The target is an Spx/MgsR family transcriptional regulator from Sphingomonadales.

Target sequence: MLTLHGIPNCDTVKKARTWLAAAGIEARFHDFRKDGVPEALDDWVTALGWEVLLNRAGTSFRALPEAERTGLDAGRALALMRTAPAMIKRPVLCGTSGGGRPVLQVSFKPENWAAALAD

Starting nanobody, numbered sequentially rather than by an antibody scheme: QVQLQESGGGLVQAGGSLRLSCAASGNISSIFGMGWYRQAPGKEREFVAGIFRVRTSYADSVKGRFTISRDNAKNTVYLQMNSLKPEDTAVYYCAAPSISSPDPYWGQGTQVTVSS

In silico complex, binder last:
Amino acid sequence: MLTLHGIPNCDTVKKARTWLAAAGIEARFHDFRKDGVPEALDDWVTALGWEVLLNRAGTSFRALPEAERTGLDAGRALALMRTAPAMIKRPVLCGTSGGGRPVLQVSFKPENWAAALAD
Amino acid sequence: QVQLQESGGGLVQAGGSLRLSCAASGNISSIFGMGWYRQAPGKEREFVAGIFRVRTSYADSVKGRFTISRDNAKNTVYLQMNSLKPEDTAVYYCAAPSISSPDPYWGQGTQVTVSS
């Protein structure tokens, strides 16, 4: 089963949901704010690195004191993302494809998603 | 670019059947499946059914009544709509997800009207 994680009114998340649905790919939706930050975030950081997951371009991160924006490591990045879900890059597609392959995709990249889901 | 052309819409009595077609042309290798959406007056566009290779997906409201299928030789996808209800009345749009852009390709739509 695939789960698409994000914030439902984000344009990129909406486009990813439309894309998956039109491709005949069933996925549950996990709302970072309403459903909470998943425990799997630790596993994602371990698999991909905190730099891949932390949204440093958004207003939430940029509003942090400079001391909190520099010298980051996995532990501090995780704490930021759990405190402020807007700092998690979105969407995140995680789970198992229809053909049984593990899936973990961060940000909606149609070419990458098509390759991962082409079973 | 990909062009999608729907056909098969019309007026039908409740309990009846219609078959919609969506023919795709252009750069077919750039799409990752095809699907159907519908939009009733005053409502947002909603997913109906999608197909990629042998995988299919359906909205709960149409499961058991609608069947999506594909003819690869014609690059055409069909939506067989059985046991139609007045609430199925909508403009039905074909969509194709692109492998190169987050924006899908859309058809112009075809009207389906189910009378009681």

All structures and binding effects here are model predictions, and experiments might show something different.

What does S98N do in the binder's CDR3? It is predicted to be tolerated, and the starting design remains the incumbent. Ser98 and Asn98 both hydrogen-bond to the target's Trp19 through their backbone, which probably explains why the side chain matters little.

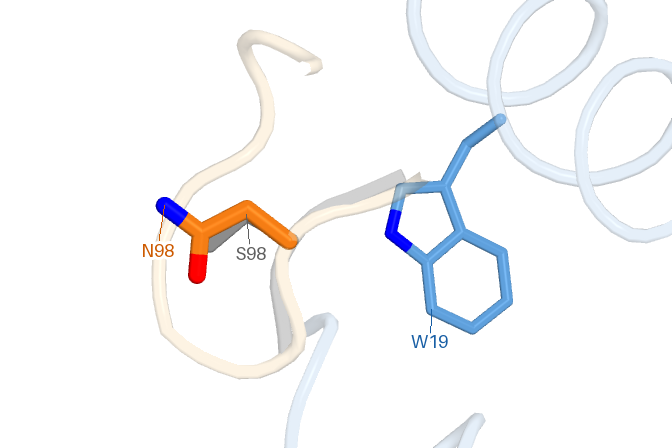
S98N beside the target's Trp19, with the old side chain gray, the new one orange and the target blue. Each close-up shows one of several predicted models, with close polar atoms joined by dashes; some don't hold up in repeat predictions, and the text doesn't count them.

How does S57L fare in CDR2? This mutation is predicted to be strongly advantageous, and the variant becomes the incumbent. Ser57 lay against the target's Gly24, while Leu57 also reaches Ala21 and Glu26. A larger nonpolar side chain plausibly covers more of the surface where this helix turns into a loop. The gain comes despite losses elsewhere, including the salt bridge from the binder's Arg55 to the target's Asp119.

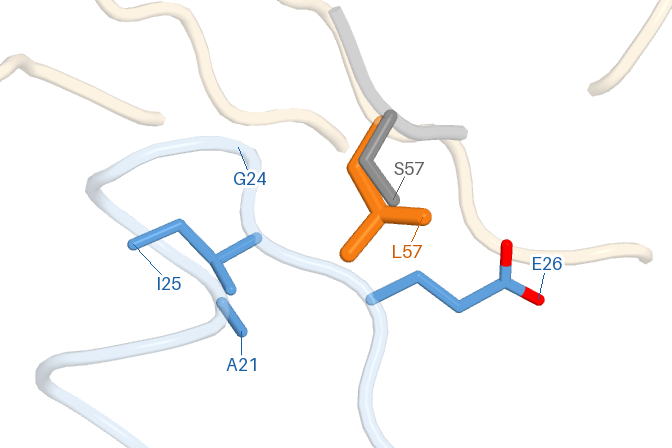
S57L with the target's Ala21, Gly24, Ile25 and Glu26.

What about F52R, also in CDR2? It is predicted to be advantageous and is carried forward. Phe52 rested on the target's Ala23, and Arg52 keeps that contact while extending to Ala118. The Arg55 salt bridge returns and the binder's Ile51 gains a backbone hydrogen bond to the target's Ala22, although the binder's Arg53 loses its bond to Ala118. Arginine's reach may help, as may a positive charge near the target's acidic C-terminus.

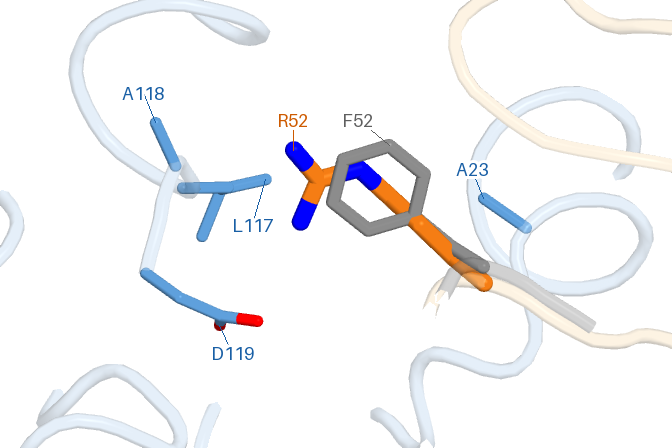
F52R with the target's Ala23, Leu117, Ala118 and Asp119.

What happens when P97A, P102V and P104L replace prolines in CDR3? Together they are predicted to be advantageous, and all three join the incumbent. Ala97 retains the target's Trp19 but gives up Ala22 and Ala23. Val102 adds Lys15 to the proline's contacts with Phe108 and Pro110. Pro104 only grazed Thr18, whereas Leu104 lies against Thr18, Trp19 and Ala22. Fuller nonpolar coverage of the helix may explain the gain, but no single mutation can be credited.

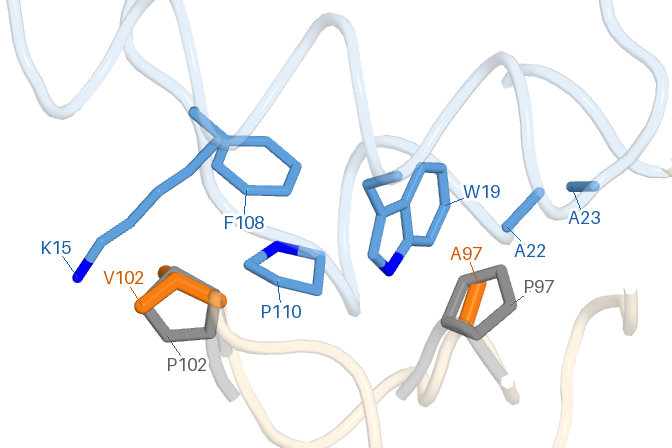
P102V and P97A with the target's Lys15, Trp19, Ala22, Ala23, Phe108 and Pro110.

Does S101F make a difference in CDR3? It is predicted to be tolerated and is not adopted. Like serine, the ring only brushes the target's Trp19 and Pro110, so its extra bulk apparently finds little to bury against.

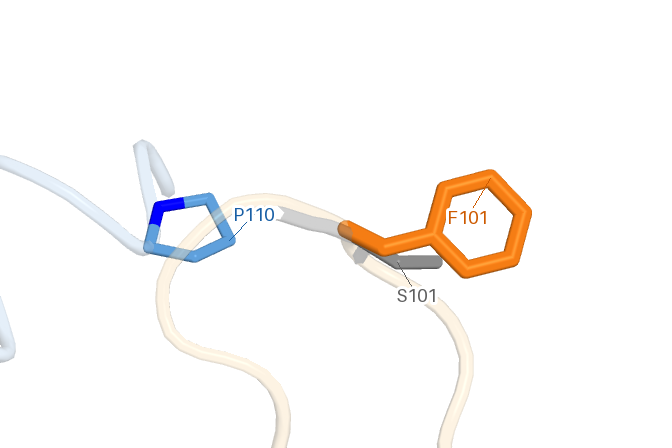
S101F near the target's Pro110.

How do G33P, R52K and I99P work together? The combination is predicted to be severely damaging, so the incumbent stays. No reliable binding pose emerges. In the incumbent, Gly33 skims the target's Ala22 and Ala23, Arg52 meets Ala23 and Ala118, and Ile99 forms a backbone hydrogen bond with Glu111. Proline restricts the backbone and lacks an amide hydrogen, so either proline could be disruptive, but the cause is not isolated.

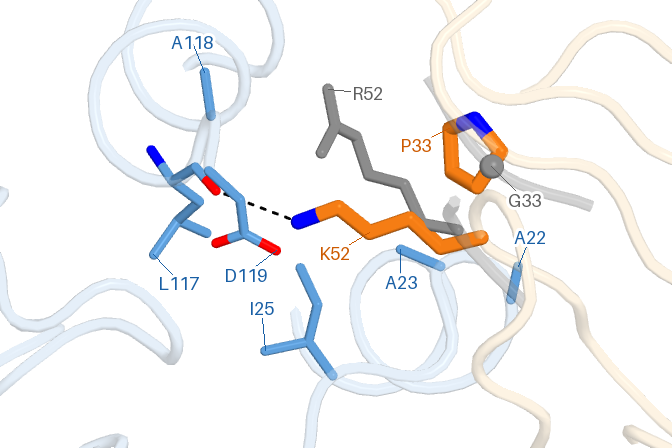
R52K and G33P with the target's Ala22, Ala23, Ile25, Leu117, Ala118 and Asp119.

What if S101D puts a negative charge in CDR3? The change is predicted to be tolerated, leaving the incumbent in place. Asp101 stays at the fringe of the target's Trp19 and Pro110. With serine, phenylalanine and aspartate faring alike, this position seems to contribute little.

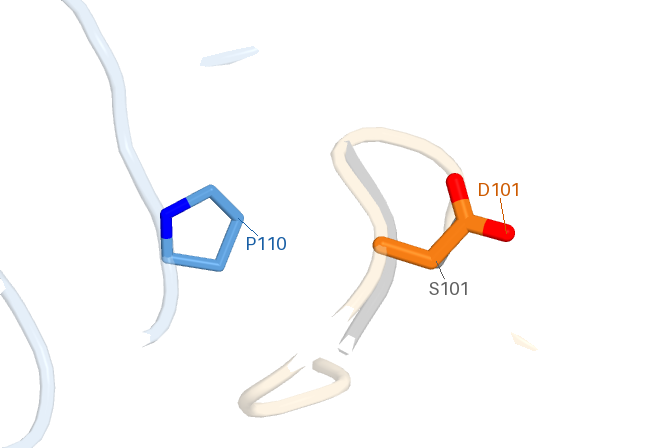
S101D near the target's Pro110.

What comes of M34W, S100W and V102L? This variant is predicted to be damaging and is set aside. Trp34 preserves methionine's backbone bond with the target's Ala22, and Trp100 reaches Glu111 where serine had no lasting contact. Leu102 keeps Phe108 and Pro110 but loses Lys15. That loss, or difficulty accommodating the tryptophans, could outweigh the added contact.

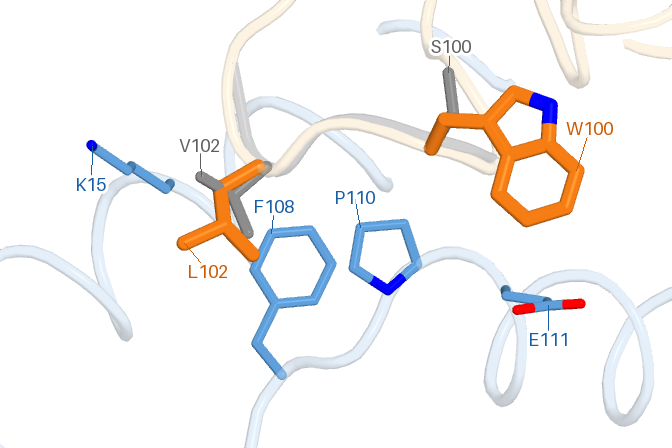
V102L and S100W with the target's Lys15, Phe108, Pro110 and Glu111.

How does the binder respond to G35F, I99V and S101G? The set is predicted to be severely damaging and is dropped. The model cannot place this variant reliably, so its contacts are unknown. The incumbent's Gly35 bonds backbone to backbone with the target's Ala22, and a phenyl ring might obstruct so close an approach. Shortening Ile99 beside the target's Ala114, or loosening the loop with Gly101, could also contribute.

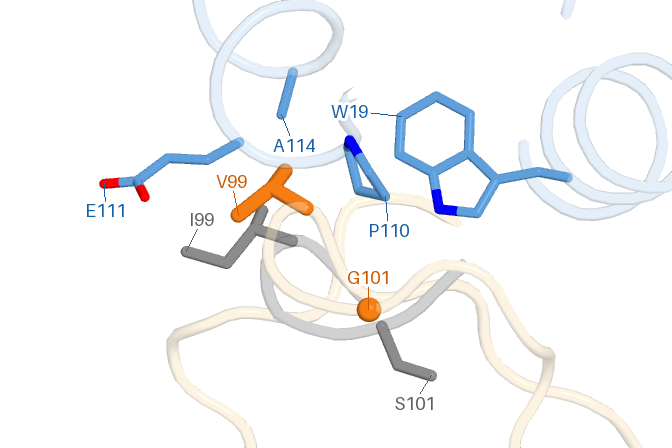
I99V and S101G laid onto the earlier design's pose, with the target's Trp19, Pro110, Glu111 and Ala114.

What does G50Q do on its own in CDR2? It is predicted to be severely damaging, and Gly50 is retained. Glycine lightly touched the target from Ala21 to Gly24. Glutamine presses against Ala23 and Gly24 and hydrogen-bonds to the Ala23 backbone, and the binder's Arg52 and Arg53 gain bonds too. However, the binder loses hydrogen bonds from Met34 to the target's Ala22 and from Tyr37 to Thr18, along with Phe47's contact with Ala21. The new side chain probably wedges the helix out of its seat.

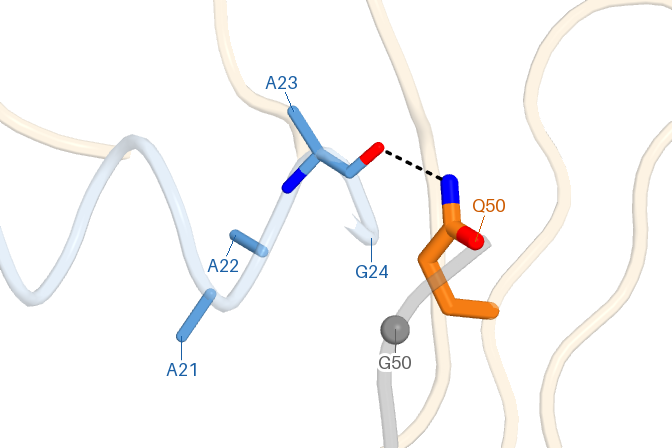
G50Q with the target's Ala21, Ala22, Ala23 and Gly24.

Where do G33L, I99V and L104R lead? They are predicted to be severely damaging as a group, and none is kept. With no dependable pose, any explanation is tentative. Leu33 adds bulk where glycine sat beside the target's Ala22 and Ala23, Val99 shortens the side chain facing Ala114, and Arg104 puts a charge where leucine covered Thr18, Trp19 and Ala22.

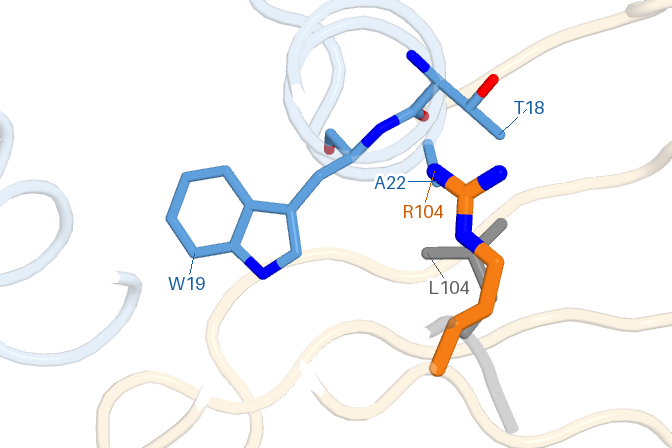
L104R laid onto the earlier design's pose, with the target's Thr18, Trp19 and Ala22.

And R52F with T56I and L104F? This trio is predicted to be severely damaging, and the incumbent stands. No convincing pose is found. Phe52 reverses an earlier gain, yet previous designs docked with it, so it seems an incomplete explanation. Thr56 only grazed the target's Gly24, while a rigid ring at binder position 104 may fit the helix less well than leucine.

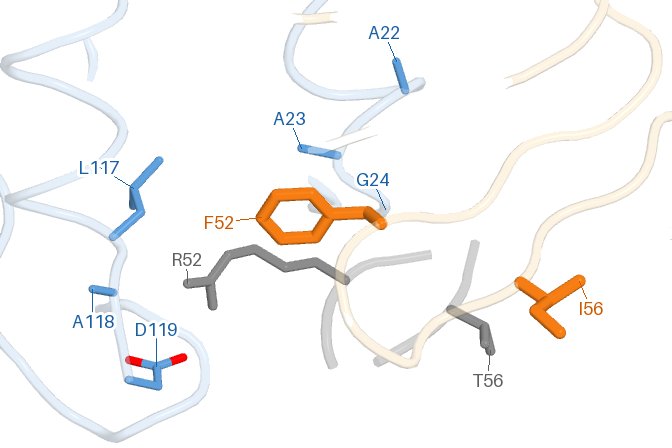
R52F and T56I with the target's Ala22, Ala23, Gly24, Leu117, Ala118 and Asp119.

How does S98N behave now that CDR3 has been remodelled? Again it is predicted to be tolerated, and Ser98 stays. Either residue makes the backbone bond to the target's Trp19.

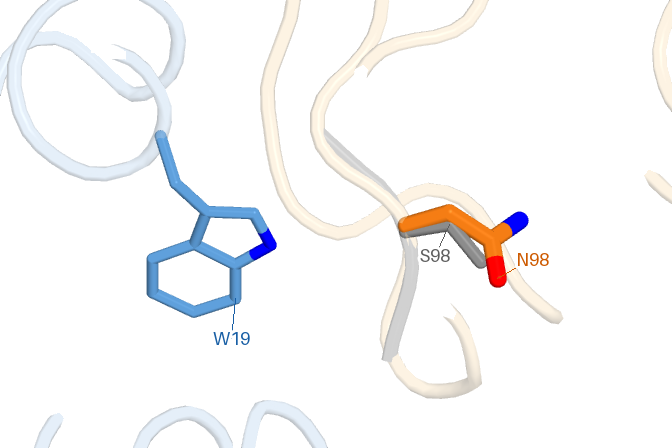
S98N beside the target's Trp19.

What is the effect of G35V, R55W and L57R? The three are predicted to be damaging together and are discarded. Val35 touches the target's Ala22 but forfeits glycine's backbone bond to it. Trp55 loses the hydrogen bond that Arg55 now makes to the target's Gly98, and Arg57 keeps Gly24 without leucine's Ala21 and Glu26. The binder's Met34, Tyr37 and Phe47 lose the same contacts as with G50Q, suggesting a similar displacement of the helix.

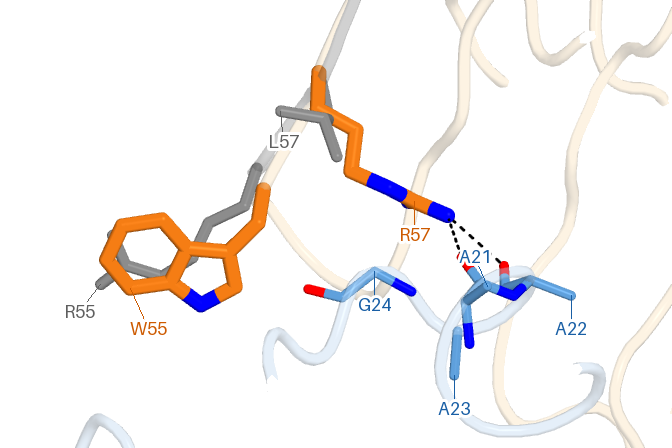
L57R and R55W, with the old binder laid onto the new pose, beside the target's Ala21, Ala22, Ala23 and Gly24.

Does reversing a CDR2 charge with R53E matter? The mutation is predicted to be tolerated, with no change of incumbent. Neither Arg53 nor Glu53 holds a persistent contact with the target, which probably accounts for the indifference.

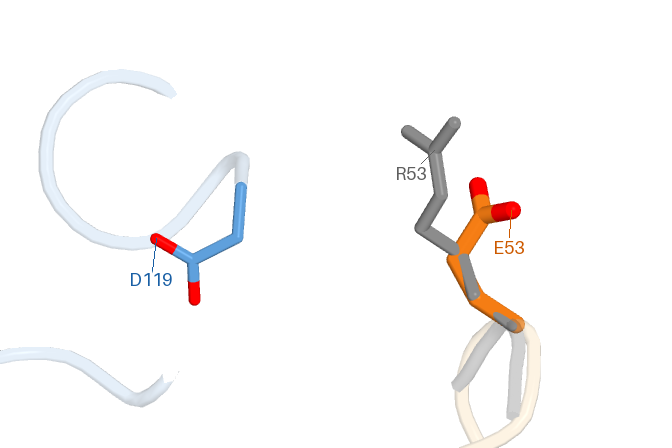
R53E near the target's Asp119.

What does I99V do alone? It is predicted to be tolerated, and Ile99 remains. Valine preserves both the backbone bond with the target's Glu111 and the contact with Ala114. The earlier setbacks involving I99V therefore probably depended on its companion mutations.

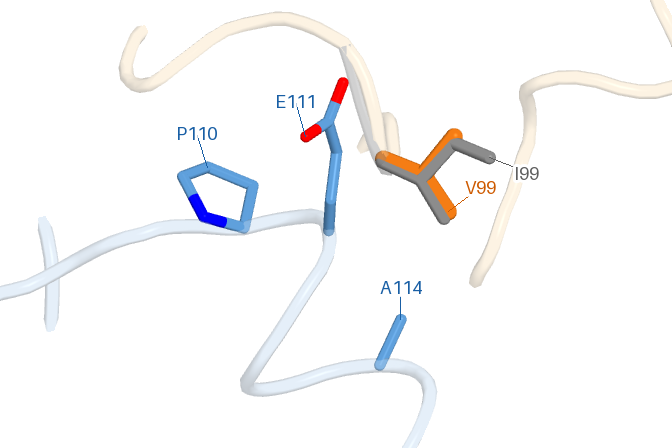
I99V with the target's Pro110, Glu111 and Ala114.

How do T56I, L57I and S98R fare? Jointly they are predicted to be tolerated, but they are not taken up. Ile56, like threonine, only skims the target's Gly24. Ile57 holds Gly24 and Glu26 while letting go of Ala21, and Arg98 keeps the backbone bond to Trp19. A branched nonpolar residue at binder position 57 thus seems adequate even without the Ala21 contact.

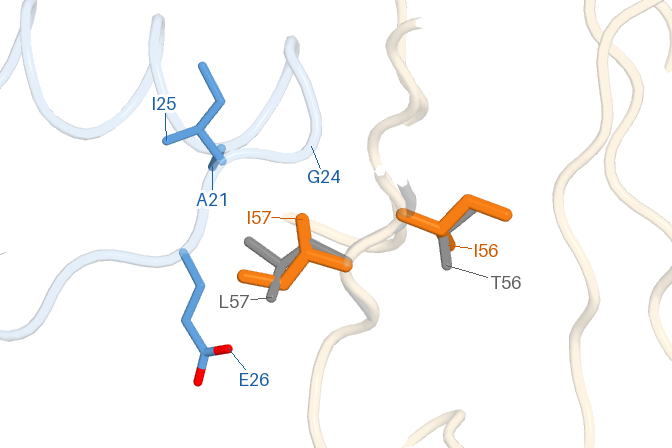
L57I and T56I with the target's Ala21, Gly24, Ile25 and Glu26.

The best design overall carries F52R, S57L, P97A, P102V and P104L. It has a confidently modelled interface and is predicted to bind far better than the starting nanobody.

Final sequence: QVQLQESGGGLVQAGGSLRLSCAASGNISSIFGMGWYRQAPGKEREFVAGIRRVRTLYADSVKGRFTISRDNAKNTVYLQMNSLKPEDTAVYYCAAASISSVDLYWGQGTQVTVSS

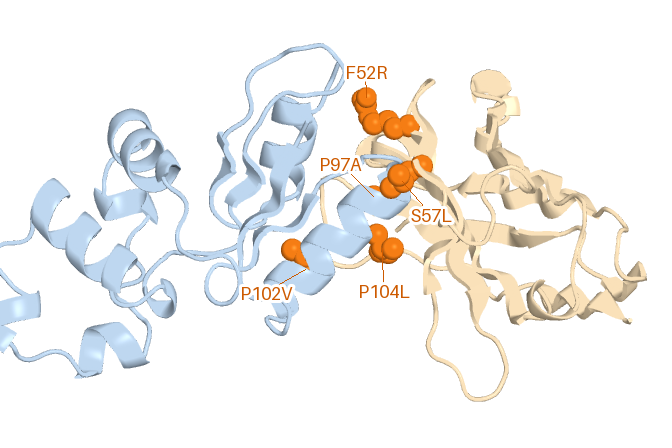
The final complex, with the target pale blue, the binder pale orange and the side chains that differ from the start as orange spheres.

The predictions favor a binder that sits closely against the target's helix from Lys15 to Ala23 and covers it with nonpolar side chains. The binder's Phe32, Phe47, Ala97 and Leu104 provide that cover, while Met34, Gly35, Tyr37 and Ser98 supply hydrogen bonds, mostly through their backbone. Asp103 pairs with the target's Lys15.

Around this core, the predictions favor leucine or perhaps isoleucine at binder position 57, over the target's Gly24 and Glu26, and arginine at 52, reaching Ala118. Isoleucine or valine at 99 suits the target's Ala114, and Val102 fits against Lys15, Phe108 and Pro110. Binder positions 53, 98 and 101 accept varied side chains without predicted gain.

The main thing to avoid is crowding the helix. Glycine is favored at binder position 50, and probably at 33 and 35, although those two changed only alongside other mutations. New contacts are not predicted to help when they cost the existing hold on the target's Thr18, Ala21 and Ala22.